Minibinder replacements against bacterial ribonuclease P protein

Target, the protein component of bacterial ribonuclease P: MLKKQHRITSEKDFKRIYQKGKFFNIDGINIRFMPNRLSYSRVAIVVLKKGTKKAVKRNKVKRQVREIIRLMFLKIKPRFDIVITVKIDLSSKKYQEIEKSLLEGLKRIRLIDDEKNRNNIN

Starting binder: DEDDDLDDDTRQSLRLMSRLIYRLAIKRYGDIGMSVDEFFRLFMNDDDFHDAAIDLFEEVFGQ

Backbone model:
């Protein structure tokens, strides 16, 4: 379980991330991110009702994403605020499929180190 | 009545998004005839309202 200090709970911080952050879309998941001024990273997970109309399904997807992020948290670059938004119904996806999408996305935006250490000029 | 099946963290994240969209709506349209709390209630409980709010959000922030 992510510690409370590793969660984004402030309206000001949430607004700042959307106004100034970069984003990347992968497999119906939006990853919004920007540097913060803390010694650690923080994460918010949003499951949109537009994509997943049943609350019980939103809770399931939220728990899966939270667990995936918790298990890879030490690999995530520190000092970033990250908002993960699930935009489509992922409730029928296997945990491992969601995990693969998140890991690939985080590597693409350089918040998790890719062992092939290549600059992405294009 | 808010969605009682949602855990507190899930609800709080949606509340933060709803408040941001409320401010965008006020900036775009001016007085929309509802409070921020009434906006959140509709955001959580009315599918068409939710979808319209998310459409505005995506228009402004490009995601």
């Amino acid at each position: 379980m992510l510690k409370k200090q590793h969660r984004i709970t402030s309206e000001k911080d949430f607004k700042r991330i959307y106004q100034k952050g970069k984003f990347f879309n992968i497999d119906g998941i939006n990853i919004r991110f920007m540097p913060n001024r803390l010694s650690y990273s923080r994460v918010a997970i949003v499951v949109l009702k537009k994509g997943t109309k049943k609350a019980v399904k939103r809770n399931k997807v939220k728990r899966q994403v939270r667990e995936i992020i918790r298990l890879m948290f030490l690999k995530i670059k520190p000092r970033f605020d990250i908002v993960i938004t699930v935009k489509i119904d992922l409730s029928s996806k296997k945990y491992q499929e969601i995990e693969k999408s998140l890991l690939e996305g985080l590597k693409r935006i350089r918040l998790i180190d890719d062992e092939k250490n290549r600059n992405n000029i294009n | 009545d808010e969605d009682d099946d949602l855990d507190d963290d899930t609800r709080q994240s949606l509340r933060l998004m709803s408040r941001l969209i409320y401010r965008l709506a006020i900036k775009r349209y001016g007085d929309i005839g509802m409070s921020v709390d009434e906006f959140f209630r509709l955001f959580m409980n009315d599918d068409d309202f939710h979808d319209a709010a998310i459409d505005l959000f995506e228009e402004v922030f490009g995601q």

All structures and effects described here were predicted by computation, and none was measured by experiment.

Mutant 1. Phe61 to Ala shortened a residue in the binder's third helix that lay against target Tyr18 and Gln19 and made a backbone hydrogen bond to target Arg32. In a word, the predicted effect was neutral, and the starting design remained the parent. Ala61 kept only the hydrogen bond, and binder Met17 lost touch with target Leu48. The ring's packing apparently contributed little.

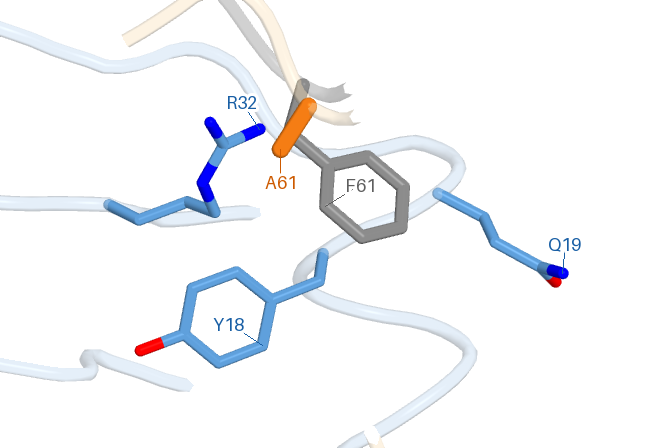
Phe61 to Ala beside target Tyr18, Gln19 and Arg32, with the old side chain gray, the new one orange and target residues blue. The close-ups each come from a single predicted structure, whose polar contacts are dashed; some don't hold up in repeat predictions, and the text doesn't count them.

Mutant 2. Met17 to Tyr changed a first-helix residue that rested on target Phe14, Val46 and Leu48. The replacement was classed as neutral for predicted affinity and was not kept. Tyr17 covered the same hydrophobic patch and also reached target Thr85, so there seemed to be room for a ring.

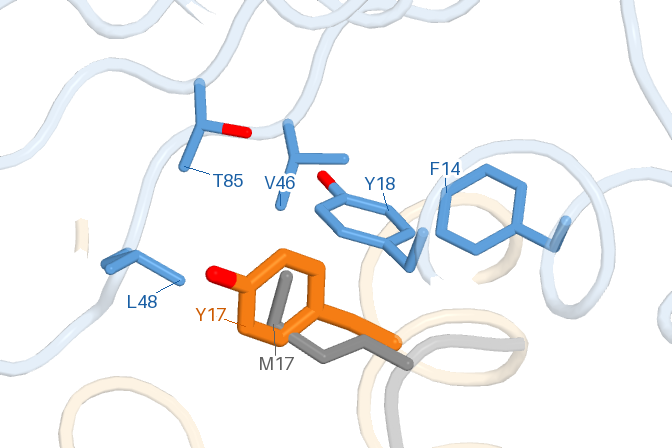
Met17 to Tyr with target Phe14, Tyr18, Val46, Leu48 and Thr85.

Mutant 3. Ser18 to Ala altered a first-helix residue with no lasting target contact. The mutant was predicted to bind about as readily as the parent, which stayed. Ala18 made no contact either. Binder Leu14 gained packing on target Val46, while binder Asp9 and Ser13 lost some polar contacts, and these shifts may have offset each other.

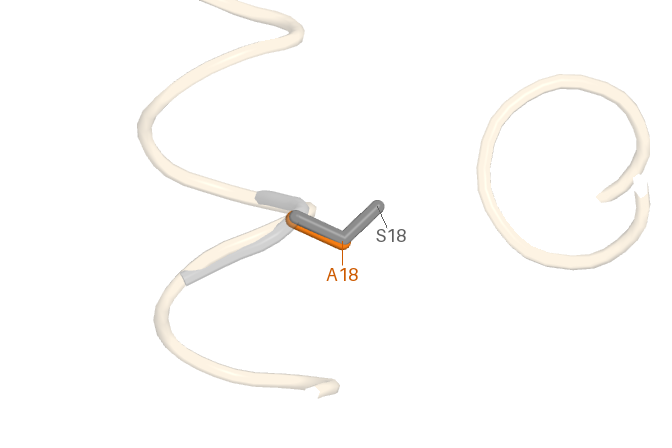
Ser18 to Ala, with no target residue near enough to be drawn.

Mutant 4. Asp3 to Leu removed a charge from the binder's N-terminal loop, at a position with no steady hold on the target. It seemed inconsequential for predicted binding and was dropped. Leu3 also found no partner, which probably explains the result. At the far end of the binder, Gly62 gained a backbone hydrogen bond to target Arg32.

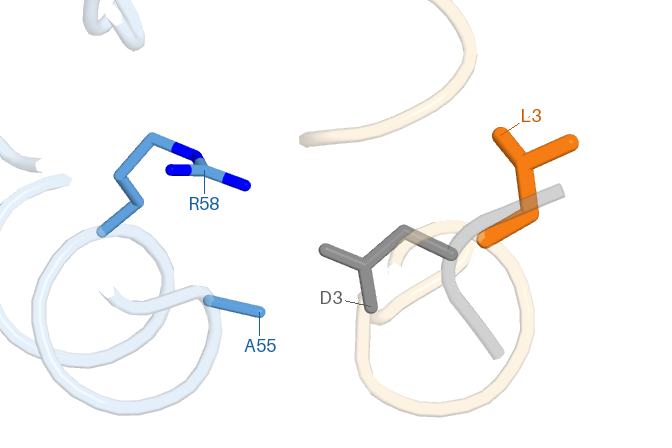
Asp3 to Leu near target Ala55 and Arg58.

Mutant 5. Phe57 to Ile replaced a third-helix ring that leaned on target Tyr18. The prediction, in a word, was better, and this mutant became the parent. Ile57 still met Tyr18. Binder Asp7 and Leu14 gained packing on target Asn59 and Val46 respectively, and binder Gly62 bonded to target Arg32, though binder Met44 lost its backbone hydrogen bond to target Lys49. The smaller side chain may have let the binder settle differently.

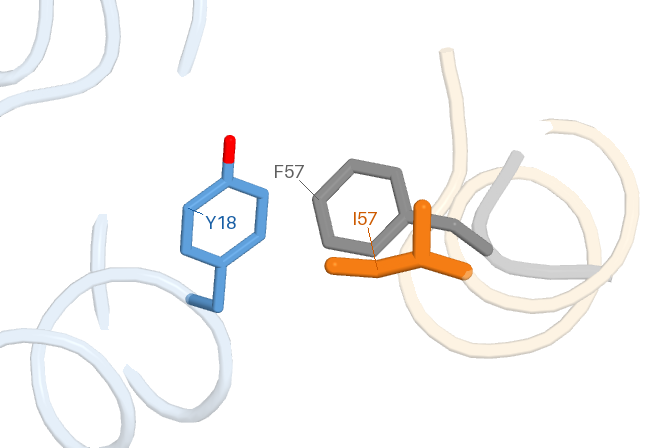
Phe57 to Ile against target Tyr18.

Mutant 6. Asp3 to Glu, Asp5 to Asn, Ile54 to Val and Ile57 to Gln were made together. In this parent's N-terminal loop, Asp3 formed salt bridges with target Lys49 and Arg58, while Asp5 touched target Val56 and hydrogen-bonded through its backbone to target Asn59. In the third helix, Ile54 lay on target Leu48 and Lys50, and Ile57 on target Tyr18.

The set was rated affinity-enhancing in the prediction, and all four replacements were carried forward. The new residues kept the same partners, except that Asn5 left Val56. The contacts did not explain the gain, and no single replacement could be credited.

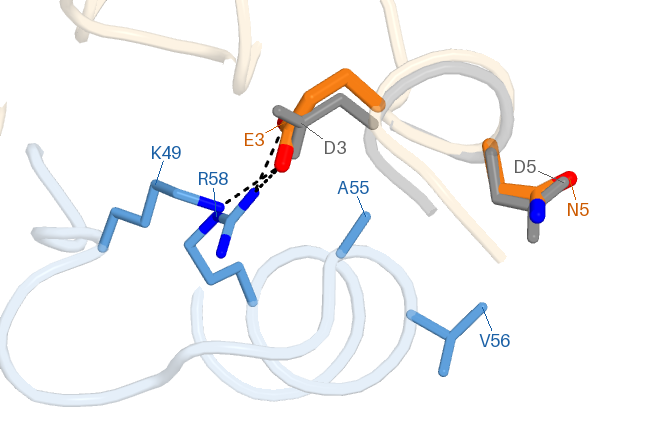
Asp3 to Glu and Asp5 to Asn with target Lys49, Ala55, Val56 and Arg58.

Mutant 7. Ser13 to Glu changed a first-helix residue that touched target Val46 and hydrogen-bonded to target Lys62 and the backbone of target Ile45. The mutant was expected to associate about as readily as the parent and was set aside. Glu13 lay along target Ala44, Ile45 and Val46 and formed a salt bridge with Lys62, while binder Gln63 gained contact with target Arg32. However, the Ile45 hydrogen bond disappeared and binder Asp9 lost its own bridge to Lys62, suggesting an even trade.

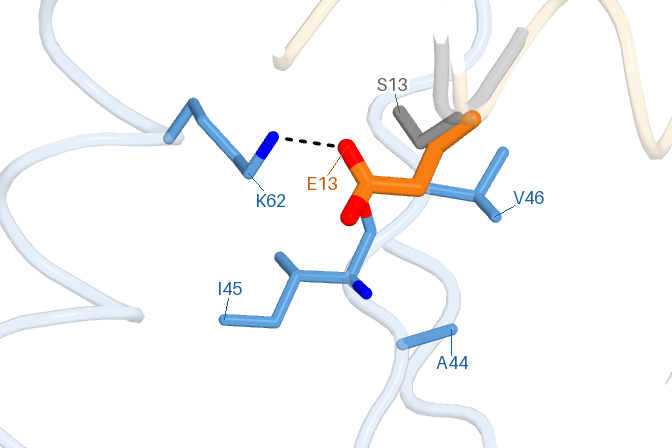
Ser13 to Glu with target Ala44, Ile45, Val46 and Lys62.

Mutant 8. Ser13 to Tyr put a ring in place of the same serine, the partner of target Ile45, Val46 and Lys62. It appeared unfavorable to predicted binding, so Ser13 stayed. Tyr13 left those partners, packing on target Ile8 and Ala44 and hydrogen-bonding to the Ile8 backbone, and binder Leu16 came away from target Thr9. Unlike serine or glutamate, the bulky ring may have been unable to sit where it could engage Lys62.

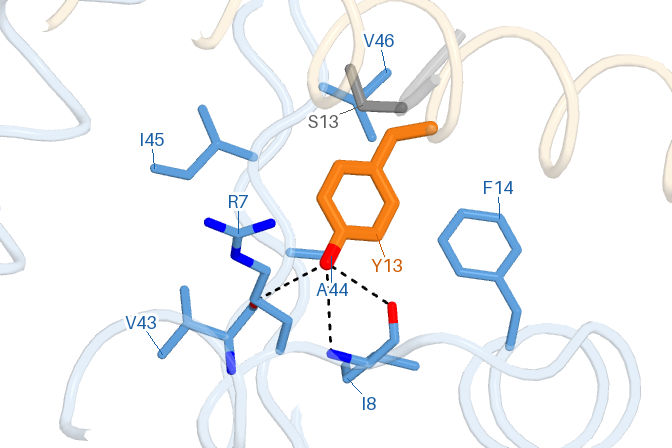
Ser13 to Tyr among target residues including Ile8, Ala44, Ile45 and Val46.

Mutant 9. Leu14 to Gln placed an amide at a first-helix position that rested on target Leu48. The one-word prediction was worse, and the parent was retained. Gln14 hydrogen-bonded to the backbone of target Val47 but gave up Leu48, and binder Asp7 lost its packing on target Asn59. In this parent, the new bond apparently did not repay the lost packing.

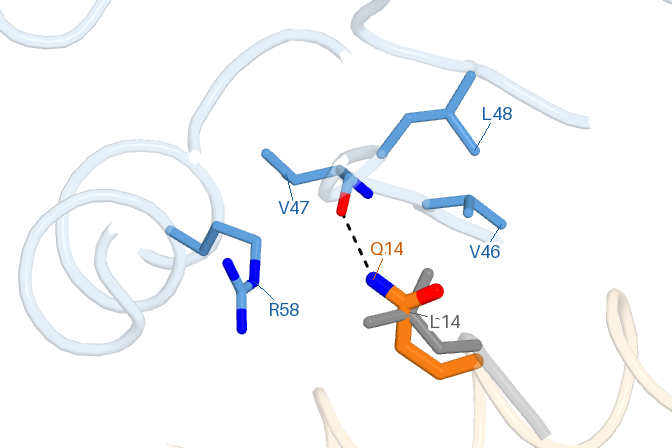
Leu14 to Gln with target Val46, Val47, Leu48 and Arg58.

Mutant 10. Met17 to Tyr was tried again, with the methionine now touching target Phe14, Tyr18 and Val46. It was classed as enhancing predicted affinity and joined the parent. Tyr17 kept those contacts and added target Leu48. Binder Gln63 gained packing on target Phe23 and backbone hydrogen bonds to target Arg32 and Lys87, while binder Asp51 let go of target Lys50 and Lys53. The ring may have helped here, unlike in mutant 2, because this parent's methionine did not reach Leu48.

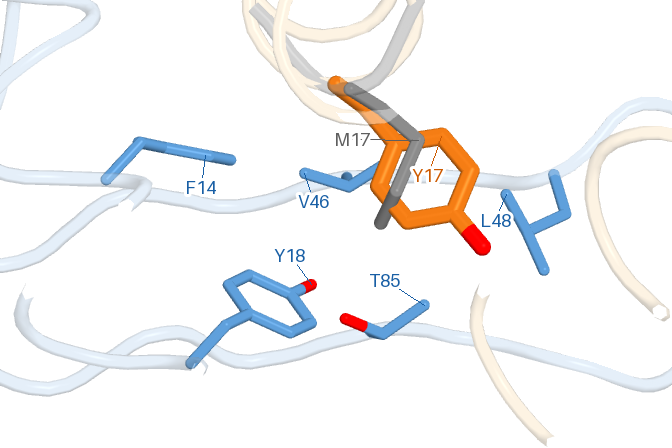
Met17 to Tyr beside target Phe14, Tyr18, Val46, Leu48 and Thr85.

Mutant 11. Asp9 to Glu lengthened a first-helix acid that formed salt bridges with target Lys62 and Arg66 and a backbone hydrogen bond to Lys62. The mutant was predicted to associate less readily than the parent and was discarded. Glu9 kept the hydrogen bond, packed on both residues and bridged to target Arg7 and Arg66, but no longer paired its charge with Lys62. The extra methylene probably carried the carboxylate out of position.

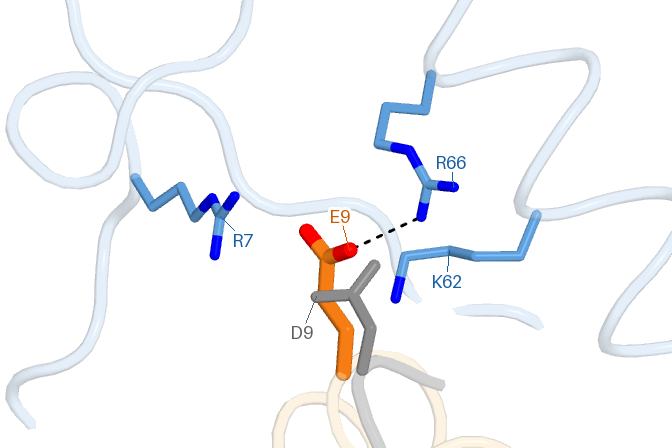
Asp9 to Glu with target Arg7, Lys62 and Arg66.

Mutant 12. Leu14 to Asn again exchanged the leucine lying on target Leu48 for an amide. It appeared favorable to predicted binding and became the parent. Asn14 hydrogen-bonded to the backbone of target Val47, as Gln14 had, and binder Glu58 gained a salt bridge with target Lys50. The shorter amide may have made this bond with less strain, or binder Tyr17, now covering Leu48, may have made the leucine dispensable. The two amides were tested in different parents, so these explanations could not be separated.

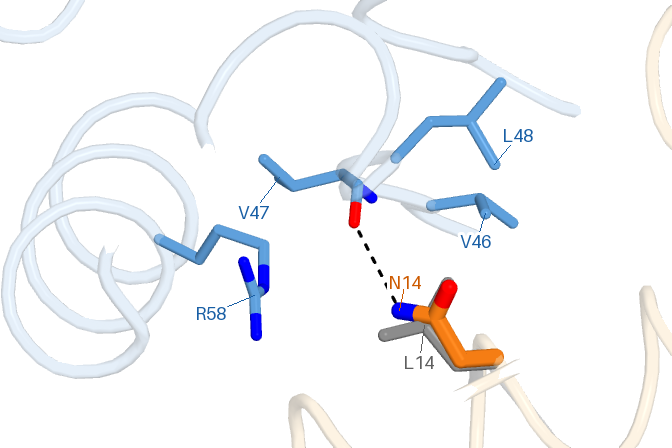
Leu14 to Asn with target Val46, Val47, Leu48 and Arg58.

Mutant 13. Gln57 to Met removed the amide from the third-helix residue that met target Tyr18. Summed up in a word, the prediction was worse, and Gln57 stayed. Met57 still touched Tyr18, but binder Gln63 lost its backbone hydrogen bonds to target Arg32 and Lys87. Every residue tried at position 57 reached Tyr18, so the cost may have come from a loosened C-terminus.

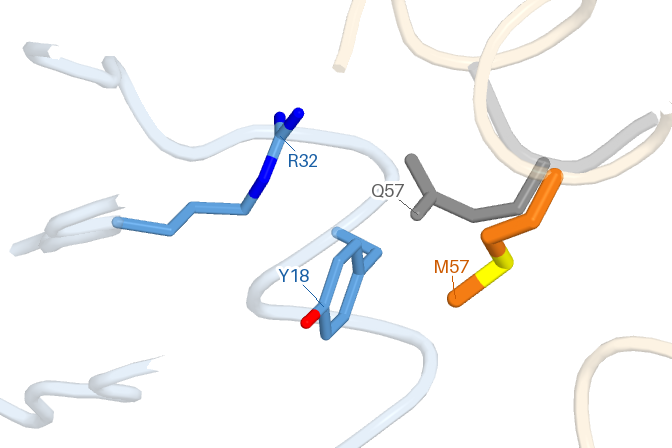
Gln57 to Met near target Tyr18 and Arg32.

Mutant 14. Ser18 to Ala was repeated, with the serine still lacking a steady target partner. It was rated affinity-neutral in the prediction and was not adopted. Ala18 also stayed clear of the target, consistent with a position outside the interface, although binder Met44 lost its backbone hydrogen bond to target Lys49.

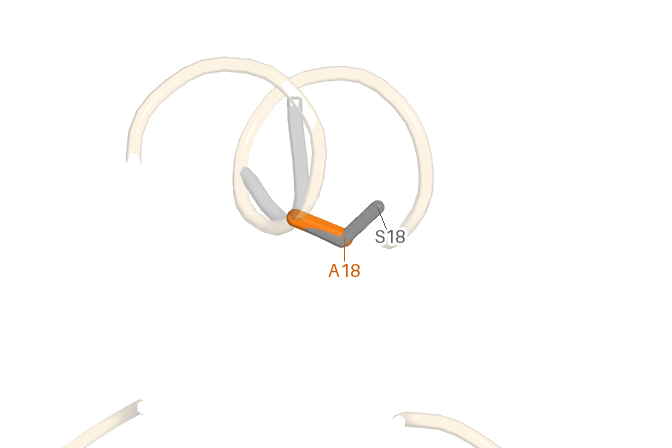
Ser18 to Ala, with no target residue within drawing range.

Mutant 15. Asp9 to Glu was retested, with the aspartate still paired with target Lys62 and Arg66. The mutant was predicted to bind far less readily than the parent and was rejected. Glu9 touched target Arg7 and Lys62 and kept the backbone hydrogen bond and the Arg66 bridge, but again lost the Lys62 bridge. Binder Leu6 and Thr10 also left target Arg58, and binder Met44 left target Lys49, although binder Asp47 gained contact with target Lys53. This wider disturbance may account for the larger penalty.

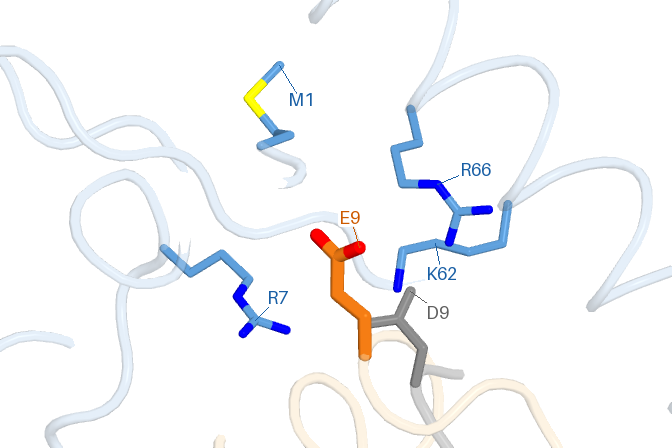
Asp9 to Glu with target Met1, Arg7, Lys62 and Arg66.

Mutant 16. Lys27 to Glu reversed a first-helix charge that had no lasting target contact. It seemed to matter little for predicted binding, and the parent stood. Glu27 made no contact either, and binder Glu58 lost its salt bridge with target Lys50. An acid this far from the target apparently gained nothing from its basic surface.

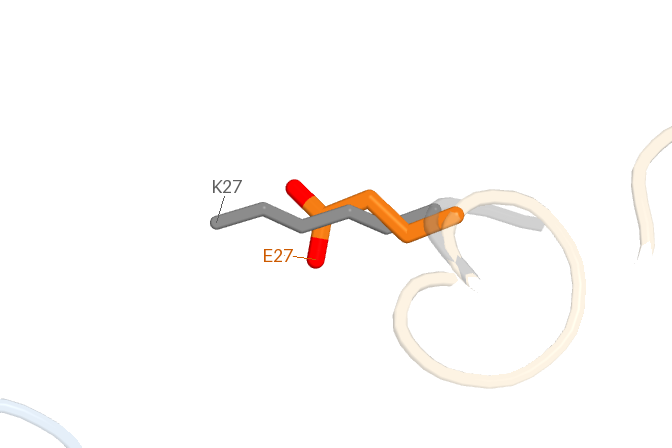
Lys27 to Glu, with no target residue close enough to be shown.

Mutant 12 was the best design overall, with a confidently modelled interface and far better predicted binding than the start. It carried Glu3, Asn5, Asn14, Tyr17, Val54 and Gln57.

Final binder: DEEDNLDDDTRQSNRLYSRLIYRLAIKRYGDIGMSVDEFFRLFMNDDDFHDAAVDLQEEVFGQ

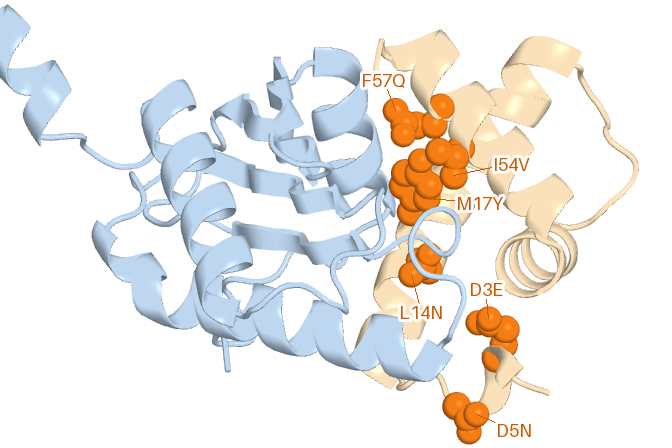
The final complex, with the target pale blue, the binder pale orange and side chains that differ from the start as orange spheres.

The predictions favored a hydrophobic core contact flanked by acids paired with the target's basic residues. Binder Tyr17 covered target Phe14, Tyr18, Val46 and Leu48, with binder Leu16, Leu20, His50 and Val54 packing around it, though the ring helped only in the later parent. Among the binder's acids, Glu3 paired with target Lys49 and Arg58, Asp47 with Lys49, and Glu58 with Lys50 and Lys87. Position 9 favored the short aspartate, which bridged both target Lys62 and Arg66. Binder Arg19 and Arg23 complemented target Glu11.

Small polar side chains suited the target's exposed backbone, with binder Ser13 bonding to Ile45 and binder Asn14 to Val47. Against target Tyr18, binder position 57 favored isoleucine over phenylalanine and glutamine over methionine. The replacements tried at binder positions 18, 27 and 61 made little difference. The predictions argued against glutamate at binder position 9, tyrosine at 13, methionine in place of Gln57 and, in the one parent tested, glutamine at 14.